# Shaping a minibinder against MsrB

The starting design is a helical, 63-residue minibinder that rests its first and fourth helices, a loop and its C-terminal tail against bacterial peptide methionine sulfoxide reductase MsrB. All structures and binding outcomes here are computational estimates, and none has been measured.

Target sequence: MTAREGGNPMPDAPRTYPQPDDETLRRVLTPLQFAVTRENATEPPFRNPTHDERREGLYVDVATGEPLFSSRDQFDAGCGWPSFSRPLDPGAVREREDTSHGMARTEVRSRSGDNHLGHLFDDGPPDRGGLRYCINSAALRFIPREKLKEEGYGEYEDRFR

Starting binder: MRYERLLEWAKSLYPFYKKMADEGNPGAAEAAEILRRYITDPEGQRVLGNMTEKEFLRRFAPP

Co-folded model of the target and the binder:
């Protein structure tokens, strides 16, 4: 939550999104959310909360609230997991080499929490840059456009105009 | 050598999709059946032999 909207004494410094410790995360996250973000598990396809989300809005890190993706960059890749053509901002995610399953893939983690999000592929829409961020919905929390100000993300409202 | 790698990938991913299929996930059931055919069925093996690594990853690589 940001307190900027009420004439608060908020700092001019960039927002930070500190990661709670794992003990706290085990209490506040569901077992699936914890397994995905902290233990690199993969959620089931086609029955996750965001694969058919149609509303405009913001996807934030489920553990920290850090903004990660916009619905405007979301597309249906047909794979059963939410897919995005780019992160909300370039610094929101980081990449790491992954050779699990004998595959050379690029893992995507959140910058602030170092939470596992999913993997990056180069088979995305060519007219949107050719990239596909294939993300576990259990790593994300969706904030509908109309709730952005209420939830403290009012600075992101202009992204949806 | 590409075929052998794709077959290895199919064998590695099959248990993941099969488990979810057994738990009632229809999309996982479809993927599991396709992978099973790549592993065991002559027509499936022919399809796999003509598949690129990118095509395989697009269809079957989880997040």
């Amino acid at each position: 939550m940001t307190a900027r909207e009420g004439g608060n004494p908020m700092p001019d410094a960039p927002r930070t999104y500190p990661q709670p410790d794992d003990e706290t995360l085990r209490r506040v996250l569901t077992p699936l959310q914890f397994a995905v973000t902290r233990e690199n598990a993969t959620e089931p396809p086609f029955r996750n909360p965001t694969h058919d989300e149609r509303r405009e809005g913001l996807y934030v890190d489920v553990a920290t609230g850090e903004p990660l993706f916009s619905s405007r960059d979301q597309f249906d890749a047909g794979c059963g997991w939410p897919s995005f053509s780019r992160p909300l901002d370039p610094g929101a995610v980081r990449e790491r080499e992954d050779t699990s399953h004998g595959m050379a893939r690029t893992e995507v983690r959140s910058r602030s929490g170092d939470n596992h999000l999913g993997h990056l592929f180069d088979d995305g829409p060519p007219d949107r840059g050719g990239l596909r961020y294939c993300i576990n919905s259990a790593a994300l929390r969706f904030i509908p456009r109309e709730k952005l100000k209420e939830e403290g993300y009012g600075e992101y409202e202009d992204r949806f105009r | 050598m590409r075929y052998e790698r794709l077959l290895e990938w199919a064998k590695s991913l099959y248990p993941f999709y099969k488990k979810m299929a057994d738990e009632g996930n229809p999309g996982a059931a479809e993927a599991a059946e396709i992978l099973r055919r790549y592993i065991t069925d002559p027509e499936g093996q022919r399809v796999l032999g003509n598949m690129t690594e990118k095509e395989f990853l697009r269809r079957f690589a989880p997040p």

Along binder helix 1, Trp9, Ser12 and Leu13 meet the target's His101–Met103 loop, while Phe16 and Tyr17 lean on target Trp81. Helix 4 forms salt bridges with target Asp122 and Asp123, and the tail reaches target Trp81 and Cys134. Each design changes the binder and is compared with the reference, the best design so far.

## The tail and its neighboring helices

The change p.Ala61Leu ranks far worse. Binder Ala61 sits against target Phe121, and with leucine there, no reliable binding arrangement emerges. The tail may lack room for a larger side chain at this point.

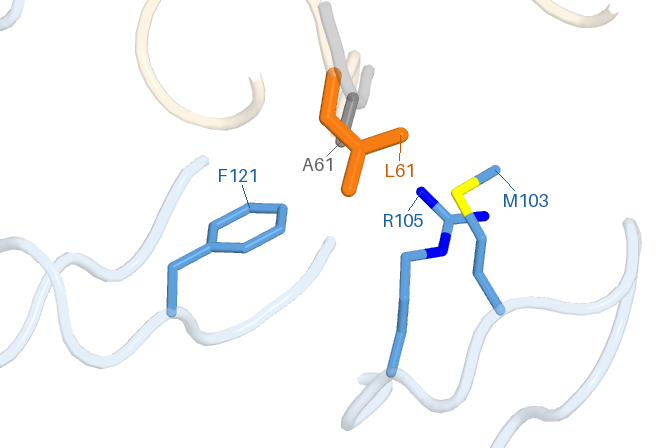
The change p.Ala61Leu, old side chain in gray and new in orange, with target Met103, Arg105 and Phe121 in blue. These views use one predicted model apiece and draw its polar contacts as dashes; the discussion ignores those that don't recur across predictions.

Next door, p.Pro62Gly is expected to reduce affinity. Glycine keeps the backbone hydrogen bond to target Arg105 but gives up proline's contacts with target Thr42 and Trp81. The ring probably supplies both nonpolar surface and stiffness.

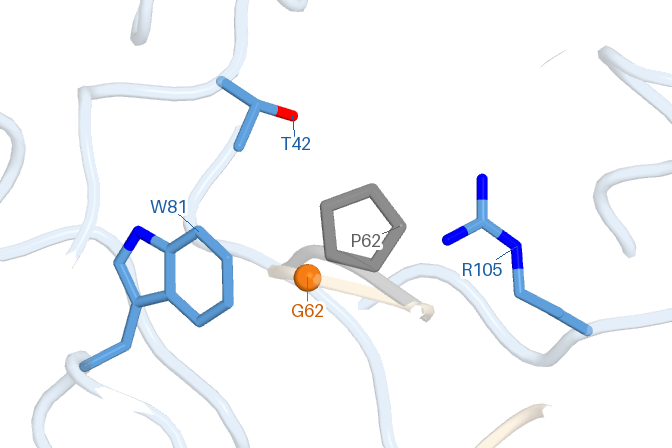
The change p.Pro62Gly beside target Thr42, Trp81 and Arg105.

The pair p.Ala31Leu + p.Pro63Ala ranks better and becomes the reference. Binder position 31, in helix 2, makes no consistent target contact before or after. Binder Ala63 touches less surface than proline did, but stays against target Trp81 and Cys134 and adds a backbone hydrogen bond to target His119. Either change could be responsible.

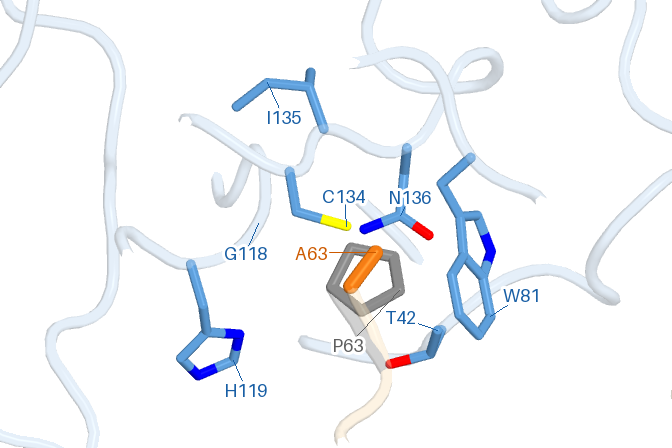
The change p.Pro63Ala among target Thr42, Trp81, His119 and Cys134.

In helix 4, p.Leu57Lys is expected to enhance affinity and is carried forward. Lysine preserves leucine's contact with target Met103, reaches target Phe121 and hydrogen-bonds to the backbone of target Ala104. It seems to suit this spot because its long carbon chain can lie along nonpolar groups while its amine finds a carbonyl.

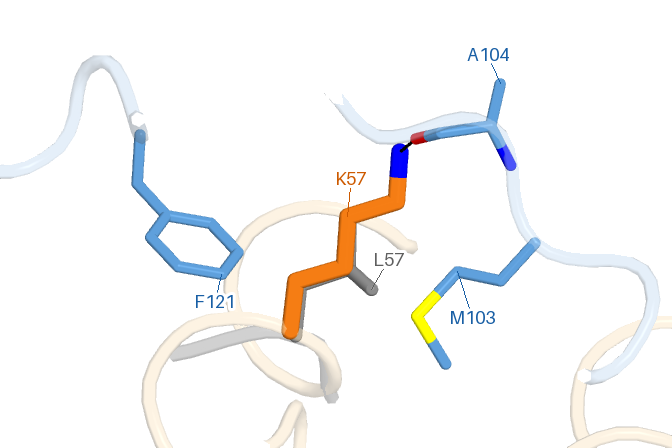
The change p.Leu57Lys with target Met103, Ala104 and Phe121.

With p.Leu31Lys + p.Phe56Asp, the design ranks far worse. In the reference, binder Leu31 grazes target Phe46 and binder Phe56 rests on target Met103; the new complex cannot be modelled with confidence. Replacing hydrophobic residues with charges may disturb the interface or the binder's own fold.

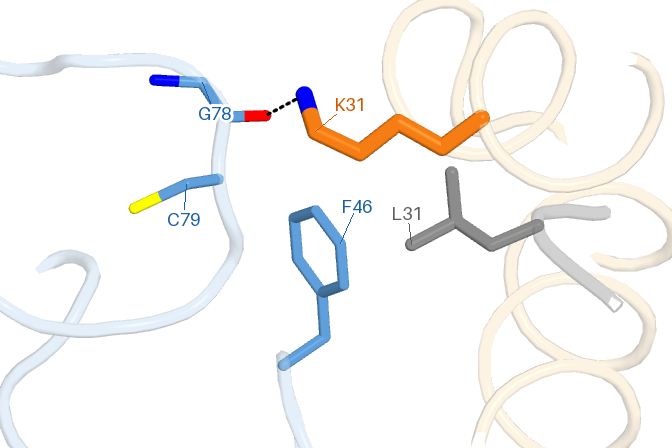
The change p.Leu31Lys near target Phe46, Gly78 and Cys79.

At the tail's tip, p.Ala63Leu is expected to reduce affinity sharply. Leucine adds contacts with target Thr42, Ile135 and Asn136, plus a backbone hydrogen bond to target His116. These gains do not explain the result, though crowding is a possibility.

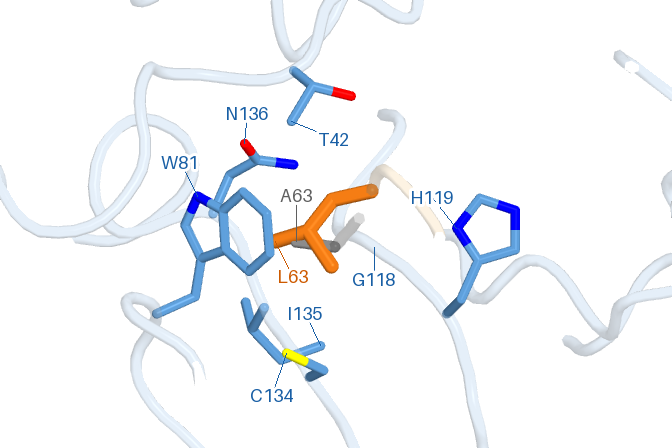
The change p.Ala63Leu among target Thr42, Trp81, Cys134, Ile135 and Asn136.

## Around the target's Thr42–Phe46 loop

The design with p.Phe16Leu ranks better and takes over as the reference. Phenylalanine touches target Thr42, whereas leucine has no lasting target contact. Elsewhere, binder Asn25, Ala28 and Pro62 gain packing against target Pro44, Pro45 and Arg105, respectively, so the smaller side chain may let other parts settle closer.

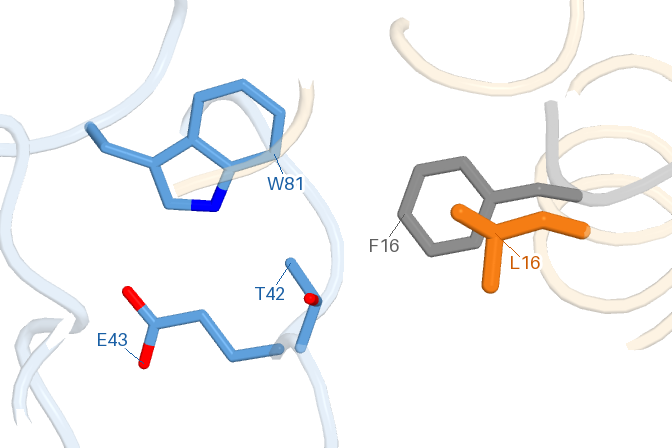
The change p.Phe16Leu near target Thr42, Glu43 and Trp81.

In helix 2, p.Ala28Trp ranks far worse. Alanine meets only target Pro45, while tryptophan spreads across target Thr42 through Pro45 and Trp81. Meanwhile, binder Tyr17 loses target Trp81 and binder Met20 loses target Pro44, suggesting that the large ring displaces useful neighbors.

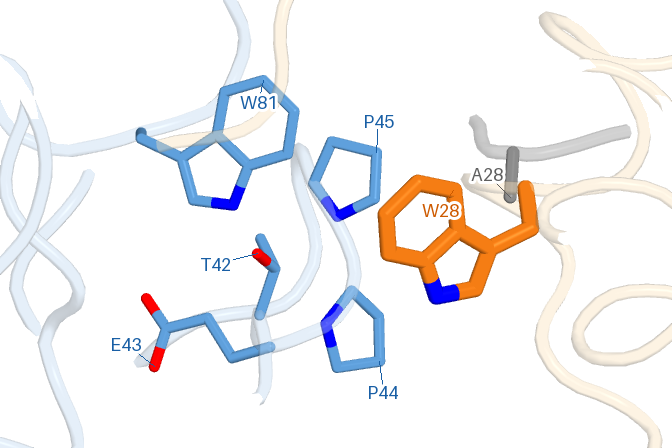
The change p.Ala28Trp with target Thr42, Glu43, Pro44, Pro45 and Trp81.

Together, p.Trp9His + p.Tyr17Trp + p.Asn25Ser are expected to reduce affinity greatly. Binder positions 9 and 17 keep their partners, but serine loses asparagine's hydrogen bond to the backbone of target Pro45 and only skims that loop. Binder Ala28 and Phe56 also lose contacts. No single change can be blamed.

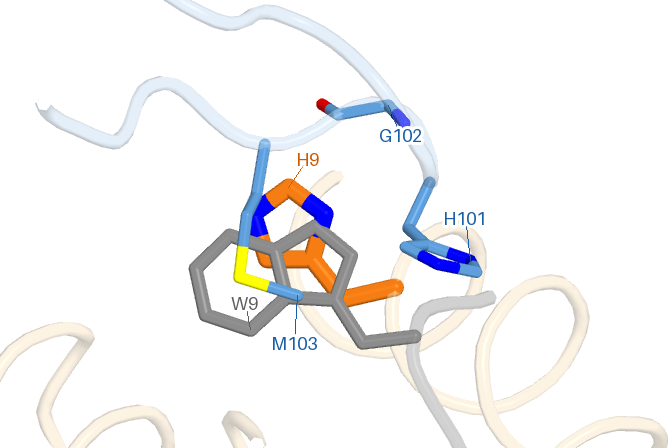
The change p.Trp9His beside target His101, Gly102 and Met103.

The combination p.Asn25Ser + p.Glu30Lys + p.Arg58His ranks better, and all three changes enter the reference. Binder Ser25 stays against target Pro44 without asparagine's hydrogen bond, and binder position 30 has no stable partner either way. Binder His58 trades arginine's salt bridge with target Asp123 for a hydrogen bond and also touches target Cys79. Removing a positive charge near target Arg132 may ease repulsion, although that change is not tested alone.

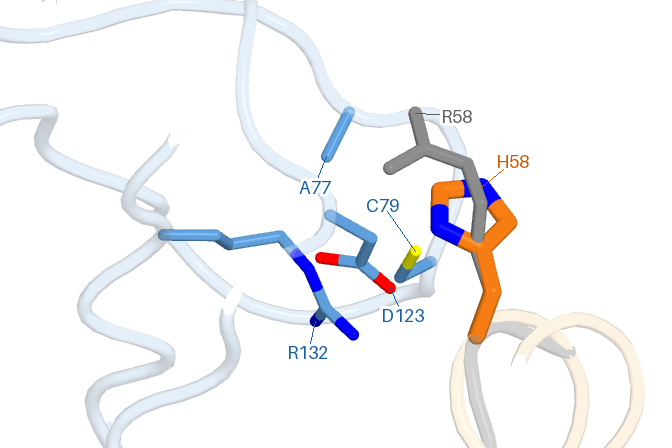
The change p.Arg58His with target Ala77, Cys79, Asp123 and Arg132.

On its own, p.Leu31Ser is expected to reduce affinity. Binder Leu31 by now lies against target Pro45 and Phe46, and the small, polar serine holds neither contact. This points to a preference for a hydrophobic side chain, consistent with the earlier design carrying lysine here.

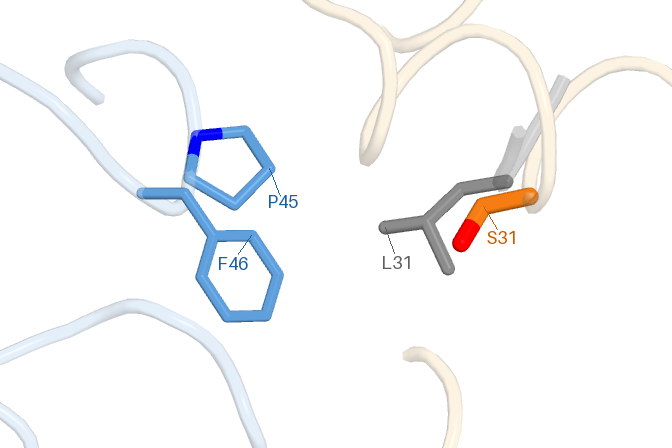
The change p.Leu31Ser beside target Pro45 and Phe46.

Pairing p.Ser25Asn + p.Phe56Val gives a design that ranks worse. Asparagine recovers its hydrogen bond to the backbone of target Pro45, but valine lacks phenylalanine's contact with target Met103, and binder Lys57 slips off target Phe121. The lost packing may outweigh the restored bond.

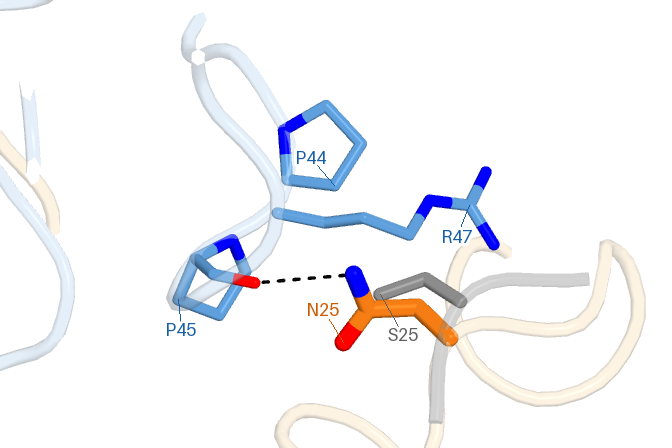
The change p.Ser25Asn near target Pro44, Pro45 and Arg47.

## The target's His101–Met103 loop

The set p.Trp9Thr + p.Ser25Val + p.Ala61Met ranks far worse. The hydrogen bond from binder position 9 moves along the target backbone from Gly102 to His101, and valine keeps serine's contact with target Pro44. Methionine reaches beyond target Phe121 to His101, Met103 and Arg105. Binder Tyr17, Met20 and Ala28 all shed contacts, which suggests a shift in how the binder sits.

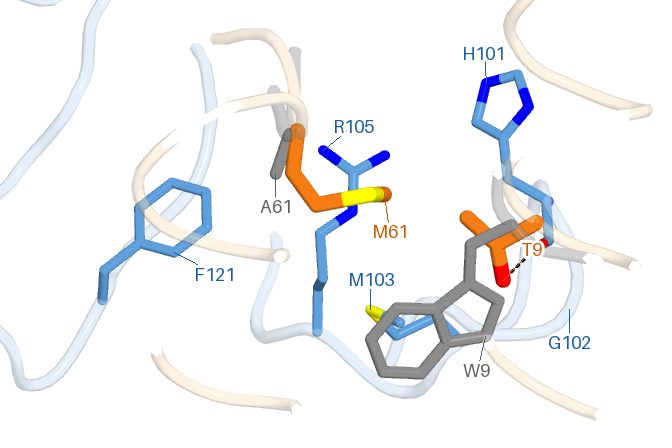
The changes p.Ala61Met + p.Trp9Thr with target His101, Gly102, Met103, Arg105 and Phe121.

In helix 1, p.Leu13His is expected to reduce affinity substantially. Leucine lies against target His101, while the histidine design has no dependable placement on the target. A polar ring may be a poor substitute for leucine's nonpolar surface.

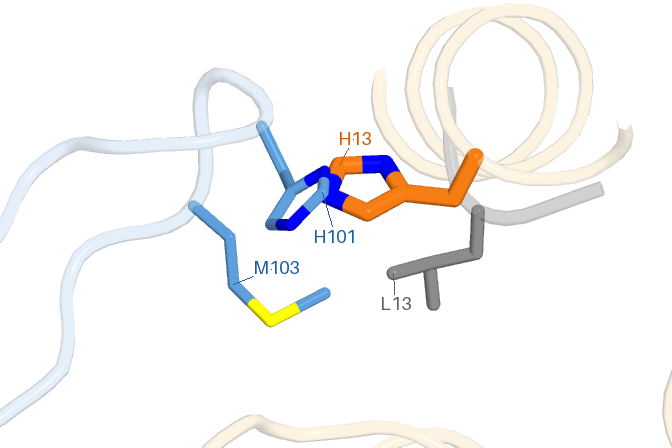
The change p.Leu13His, overlaid on the earlier design's pose, near target His101 and Met103.

## The tail beside target Trp81

With p.Ala63Tyr, the design ranks far worse. Tyrosine still touches target Trp81 and Cys134, but its backbone bonds to target Asn136 in place of His119. Binder Lys57 and His58 lose target Phe121 and Cys79, respectively. Taken with the leucine result, this suggests the tip tolerates little bulk.

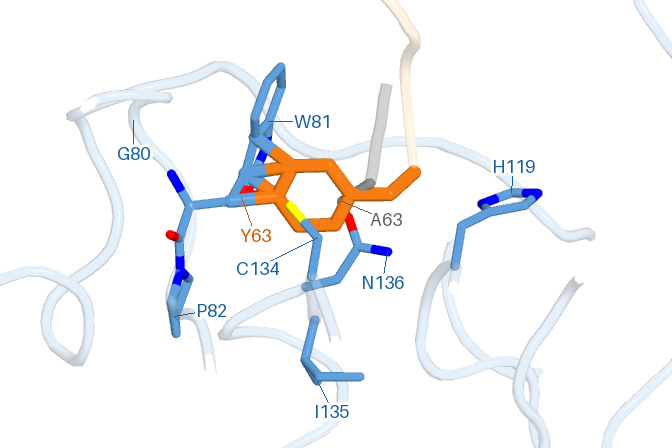
The change p.Ala63Tyr among target Trp81, His119, Cys134 and Asn136.

Combining p.Ser25Trp + p.His58Trp + p.Pro62Leu is expected to reduce affinity by a wide margin. Binder Trp25 adds a contact with target Arg47, and binder Leu62 with target Trp81. Binder Trp58, however, leaves target Cys79 and Asp123 for Ala77 and Gly78, and binder Tyr17 again loses target Trp81. The added bulk may unseat the binder, but the separate effects are unknown.

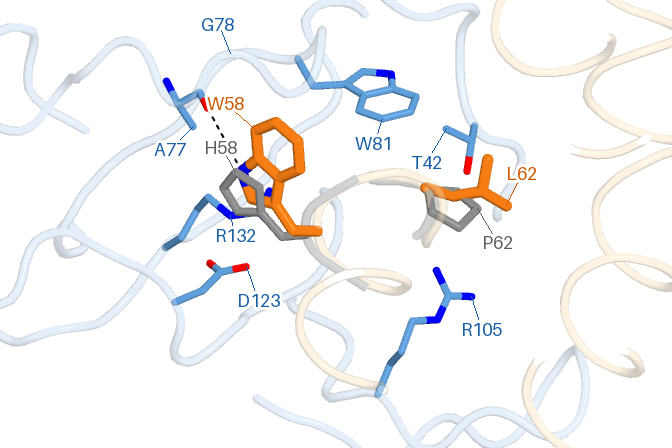
The changes p.Pro62Leu + p.His58Trp with target Thr42, Ala77, Gly78, Trp81, Arg105 and Asp123.

## The whole interface

The best design carries p.Phe16Leu + p.Asn25Ser + p.Glu30Lys + p.Ala31Leu + p.Leu57Lys + p.Arg58His + p.Pro63Ala. It ranks far better than the start, and its interface is predicted with confidence.

Final binder: MRYERLLEWAKSLYPLYKKMADEGSPGAAKLAEILRRYITDPEGQRVLGNMTEKEFKHRFAPA

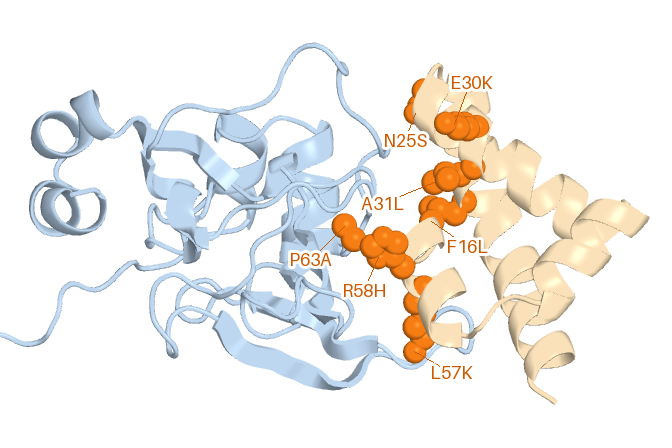
The final complex, with the target in pale blue, the binder in pale orange and side chains that differ from the start as orange spheres.

The predictions favor a compact binder tail: Ala61 against target Phe121, Pro62 against target Thr42, and Ala63 beside target Trp81 and Cys134, with the tail's backbone supplying hydrogen bonds. In helix 4, they favor binder Lys57, which combines nonpolar packing with a bond to the target backbone. Aromatic Phe56 and polar His58 on the binder also appear suitable, though the evidence comes only from combined changes.

Elsewhere on the binder, the predictions favor hydrophobic Leu13 against target His101, hydrophobic Leu31 against target Pro45 and Phe46, a small residue at 28, and leucine over phenylalanine at 16. Binder Trp9, Ser12, Tyr17 and Met20 complete the helix 1 contact face. The changes to avoid are bulk at binder positions 28, 61 and 63, glycine at 62, and polar replacements at 13 and 31. Against this target, a larger side chain often touches more surface while the design as a whole ranks worse.